Side-chain replacements in a minibinder against a DUF4351 domain-containing protein

Target, a DUF4351 domain-containing protein from Aphanizomenonaceae (possibly a single domain of it): MFTYLSLKFPIAKILDYESKWHELEKSDNPFATIVMAHLKTKATTSNLTEREQWKWILIRGLYDRGFTKEKVIKLFKIIDTMMTLPKQLQAGLVTKIKHFEEERKMPLISPTEQLAIERGIEQGIEQGRQREQQLIIRQINRRVGEMESSLIDSIRALTIEKLELLGEALLDFSSVTDLEQWLQNNPES

Starting minibinder, 64 residues: SIPELKELVARYDESIELVKEIREEMIGEGLSEEEQAMYEEALEIVINYHREAKRALEEEIAAQ

The site was mostly helical. Target Phe31, Ile34, Ile78 and Met82 formed a hydrophobic middle, bordered by Lys71, Lys74 and Lys77 along binder helix 1 and by Lys13, Ile14, Tyr17 and His38 along helix 2. The early turns of helix 1 lay near target Arg119, Glu122 and Arg129.

All structures and binding outcomes here were computed, and none was measured. Each variant was made from, and compared with, the baseline, meaning the best design up to that point. Replacements were always in the binder.

1. Leu18 to Ile with Tyr39 to Phe gave a poorer predicted binder. Like the leucine, Ile18 lay against target Lys74, Lys77 and Ile78. Phe39 kept target Phe31 but traded Tyr17 for Asn29, and the binder shifted on the site. Either the branching of isoleucine near the backbone or the missing tyrosine hydroxyl could have disturbed the fit.

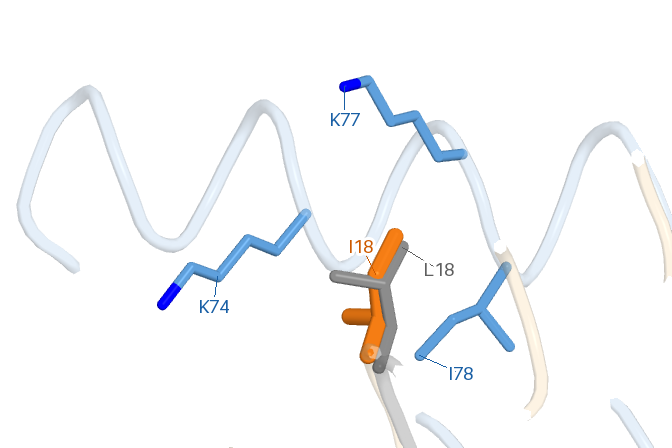
Leu18 to Ile beside target Lys74, Lys77 and Ile78, with the old side chain gray, the new one orange and target residues blue. Each close-up shows one of several predicted models, with close polar atoms joined by dashes; the text counts only contacts that most of the models share.

2. Arg11 to Trp with Ser15 to Arg was predicted to be very harmful. Arg11 had formed a salt bridge with target Asp80, and Ser15 had rested against target Thr81. The variant could not be placed reliably, so its contacts were unknown. A lost charge pair and crowding where the small serine had been were both plausible causes.

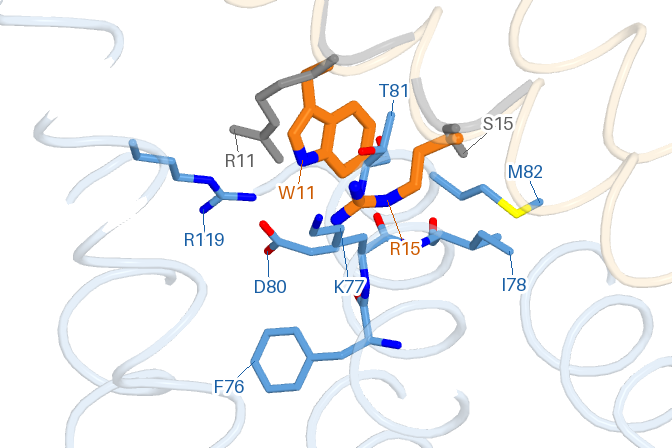
Arg11 to Trp and Ser15 to Arg, laid onto the earlier pose, near target Asp80, Thr81 and Arg119.

3. Arg11 to Trp alone also made a much poorer predicted binder, again without a dependable binding position. The tryptophan was therefore enough to do the damage, perhaps because a rigid, neutral ring could not replace a flexible side chain paired with target Asp80. The effect of Arg15 stayed unknown.

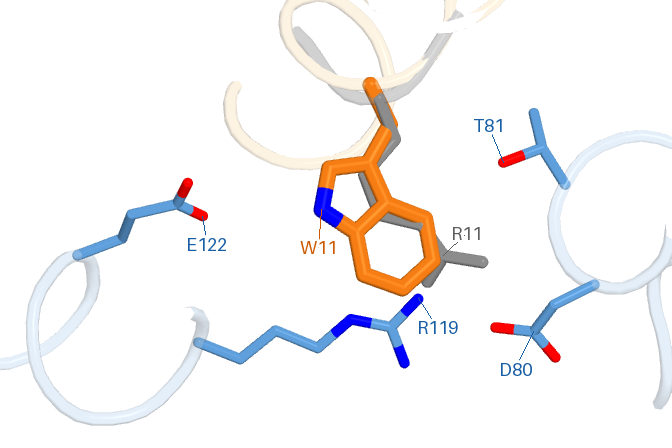
Arg11 to Trp, laid onto the earlier pose, with target Asp80, Thr81, Arg119 and Glu122.

4. For Glu14 to Phe with Glu25 to Arg, the predicted harm was large. Glu14 had made a salt bridge with target Lys77, and Glu25 with target Lys71 and Lys74. No trustworthy complex emerged. Removing both acids and adding a positive charge probably spoiled the match to this lysine-rich edge.

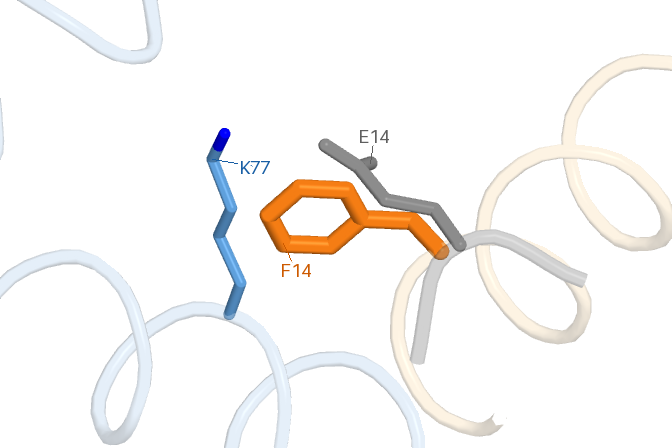
Glu14 to Phe, laid onto the earlier pose, beside target Lys77.

5. Glu21 to Arg with Ile45 to Lys produced a far poorer predicted binder. Glu21 had paired with target Lys74, while Ile45 had touched target Ile14. The new arrangement was too uncertain to read, but repulsion from the lysines and a charge on a hydrophobic contact could each have contributed.

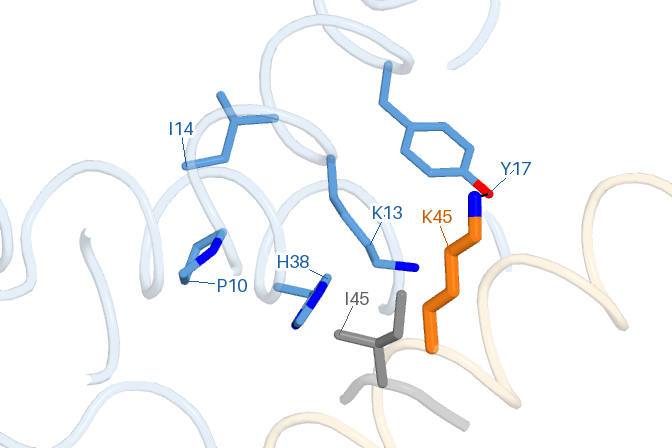
Ile45 to Lys among target Lys13, Ile14, Tyr17 and His38.

6. Glu7 to Ile was predicted to be helpful, and this variant became the baseline. Glu7 had sat close to another acid, target Glu122. Ile7 instead packed against target Glu122, Gln123 and Glu126, and binder Arg11 switched its salt bridge from target Asp80 to Glu122. The likely benefit was relief of repulsion plus new packing, since even polar side chains offer carbon stems for a hydrophobic neighbor to lean on.

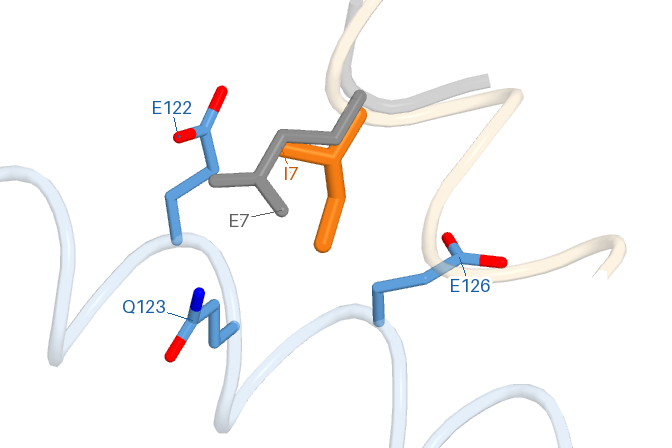
Glu7 to Ile with target Glu122, Gln123 and Glu126.

7. Arg11 to His with Ile45 to Asn was a much poorer predicted binder than the new baseline. Arg11 had lain along target Arg119, despite their like charges, and bridged to Glu122. His11 made only a hydrogen bond to that glutamate. Position 45 moved from target His38 to Ile14 as the binder shifted. The shorter reach of histidine may have mattered, as may asparagine's polarity and weak preference for helices.

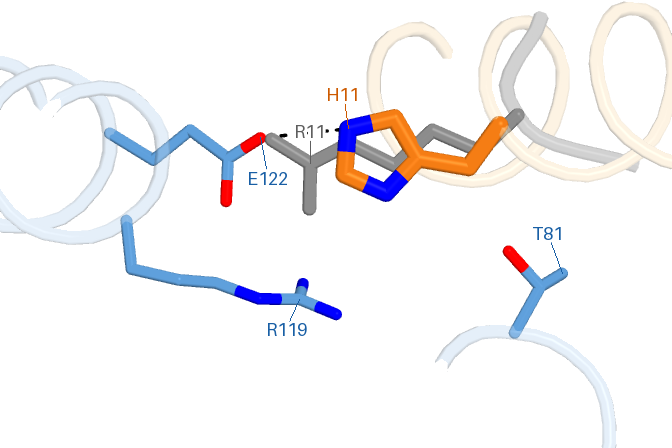
Arg11 to His near target Thr81, Arg119 and Glu122, with the old binder laid onto the new pose.

8. Lys6 to Gln with Val19 to Glu was predicted to be strongly harmful. Lys6 had been near the like charge of target Arg129, whereas Gln6 only grazed target Ala157. Glu19 still met target Ile78, which put an acid against a hydrophobic side chain. That seemed the likelier problem, though it was not tested alone. Elsewhere, binder Ser15 gained a hydrogen bond to target Thr81 while binder Tyr12 lost its own.

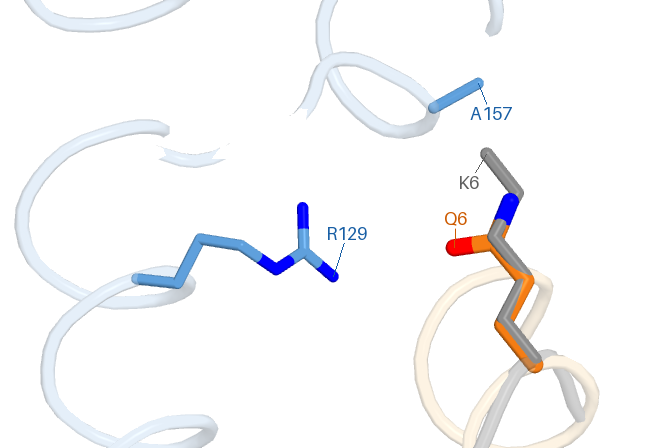
Lys6 to Gln near target Arg129 and Ala157, with the old binder laid onto the new pose.

9. Leu18 to Tyr, by itself, left a far poorer predicted binder. Both side chains touched target Lys74, Lys77 and Ile78, so the local contacts did not explain it. Farther away, binder Pro3 lost target Gln130 and binder Ile7 lost target Gln123, suggesting that accommodating the tyrosine had unseated the start of helix 1.

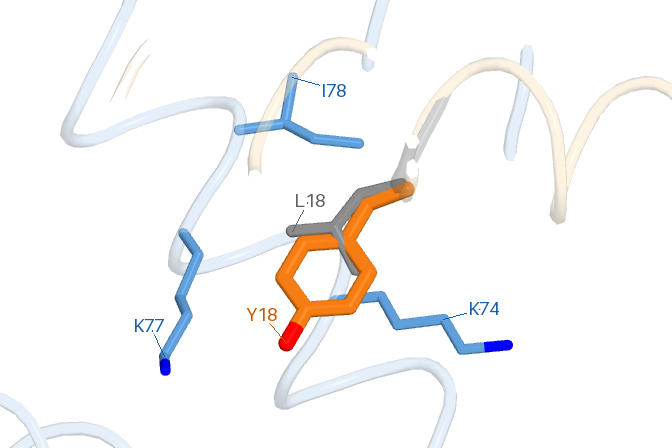
Leu18 to Tyr against target Lys74, Lys77 and Ile78, with the old binder laid onto the new pose.

10. Together, Val46 to Trp and Tyr49 to Gln were predicted to be very harmful. Val46 had nestled among target Ile34, His38 and Met82, and Tyr49 had covered target His38 and Thr41. No convincing binding mode remained. Tryptophan may have overfilled the valine's space, and glutamine lacked the tyrosine's broad packing face.

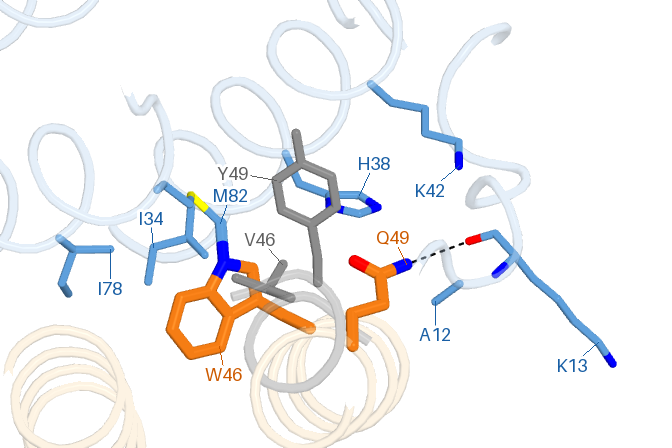
Val46 to Trp and Tyr49 to Gln near target Ile34, His38 and Met82.

11. Two charge reversals, Arg11 to Glu and Glu41 to Arg, yielded a much poorer predicted binder. Glu11 formed a salt bridge with target Arg119 in place of the old one to Glu122. Arg41 lost the bridge to target Lys13 and found no lasting partner. Binder Ile7, Tyr12 and Glu14 also lost contacts, and the new charge pair apparently could not compensate.

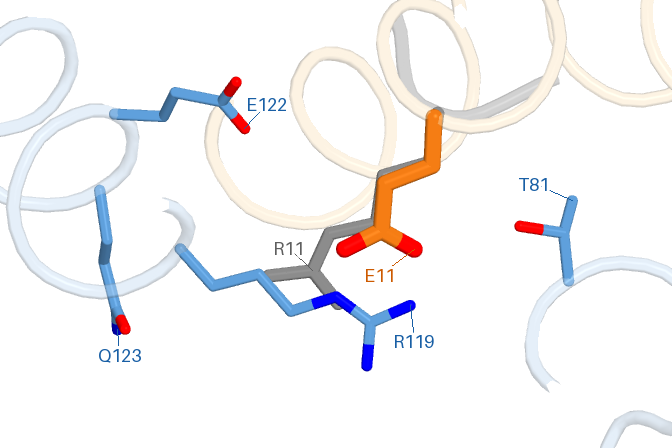
Arg11 to Glu with target Thr81, Arg119, Glu122 and Gln123.

12. Leu8 to Arg was predicted to be harmless, but brought no gain and was not kept. Neither side chain held a consistent contact with the target, which probably explained the tolerance. Binder Tyr12 lost its hydrogen bond to the backbone of target Thr81 at no evident cost.

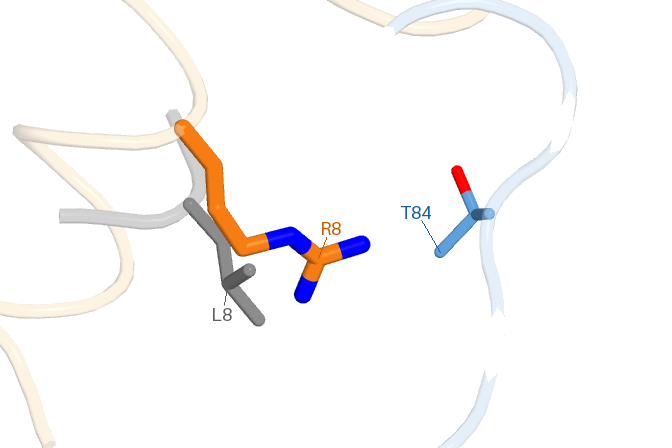
Leu8 to Arg with target Thr84.

13. With Ile22 to Val and Leu43 to Ile, predicted binding was about unchanged, and the baseline stood. Val22 kept target Pro30 and Ile34, lost Leu75, and picked up Phe31 and Lys74. Ile43 kept target Phe31 but lost Ile34. This patch seemed able to repack around similar aliphatic side chains.

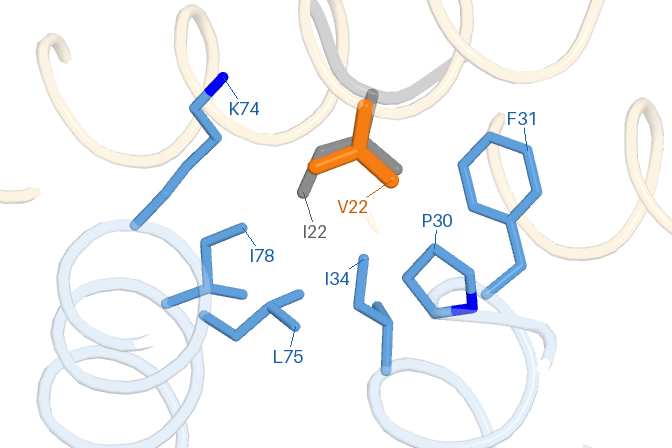
Ile22 to Val among target Pro30, Phe31, Ile34, Lys74 and Leu75.

14. Arg23 to His with Met38 to Arg gave a better predicted binder, and both were carried into the baseline. Arg23 had lacked a stable partner, whereas His23 lay against target Phe31. Arg38 packed against target Tyr17, replacing a backbone hydrogen bond, although it approached the like charge of target Lys20. Binder Val19 also gained target Ile34. Better coverage of the two aromatic rings was a reasonable explanation, but neither replacement was tested alone.

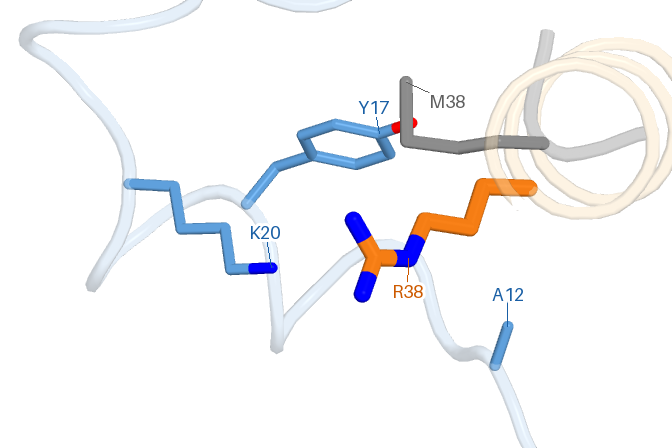
Met38 to Arg with target Ala12, Tyr17 and Lys20.

15. Leu18 to Phe with the reversion Arg38 to Met came out as harmless in the prediction, and the baseline was retained. The binder shifted and its Arg11 stopped packing against target Arg119, but Phe18 still met target Lys74, Lys77 and Ile78, and Met38 still met target Tyr17. The result hinted that Arg38 was dispensable, and that the trouble with Tyr18 involved its hydroxyl more than its ring. However, the baselines differed, and opposing effects could have cancelled here.

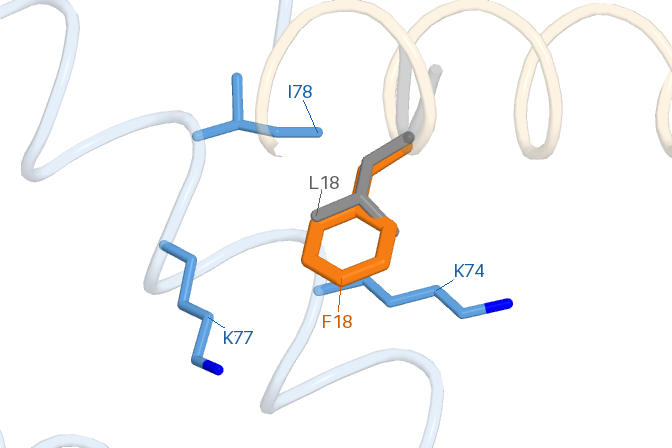
Leu18 to Phe against target Lys74, Lys77 and Ile78, with the old binder laid onto the new pose.

The best design was variant 14, which carried Glu7 to Ile, Arg23 to His and Met38 to Arg. It was a far better predicted binder than the start, with a confidently modelled interface.

Final sequence: SIPELKILVARYDESIELVKEIHEEMIGEGLSEEEQARYEEALEIVINYHREAKRALEEEIAAQ

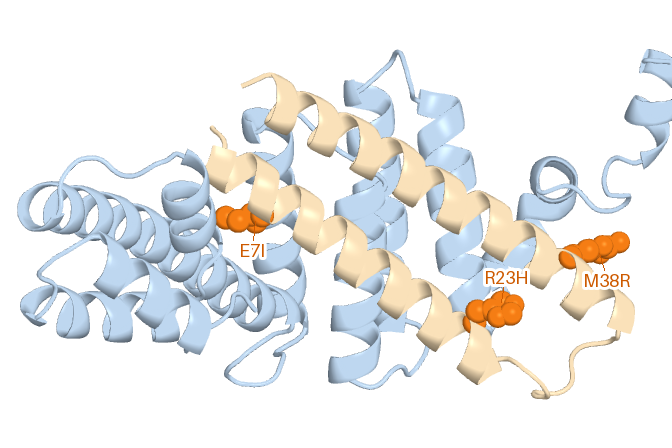
The final complex, with the target pale blue, the binder pale orange and the side chains that differ from the start as orange spheres.

Overall, the predictions favored a hydrophobic center with matched charges at its edge. Binder Leu18, Val19, Ile22, Met26, Leu43 and Val46 covered the patch around target Phe31, Ile34, Ile78 and Met82, ringed by binder His23, Tyr39, Tyr49 and His50. Acids at binder positions 14, 21 and 25 faced target Lys77, Lys74 and Lys71. Near target Glu122, the preference was for a nonpolar residue at binder position 7 and arginine at 11, while position 38 could meet target Tyr17 with either arginine or methionine.

The clearest things to avoid in the binder were Glu7, Trp11 and Tyr18, each isolated by a single replacement. Paired replacements also argued, less specifically, against reversing the acids that faced target lysines, putting charge at 19 or 45, and adding bulk at 46.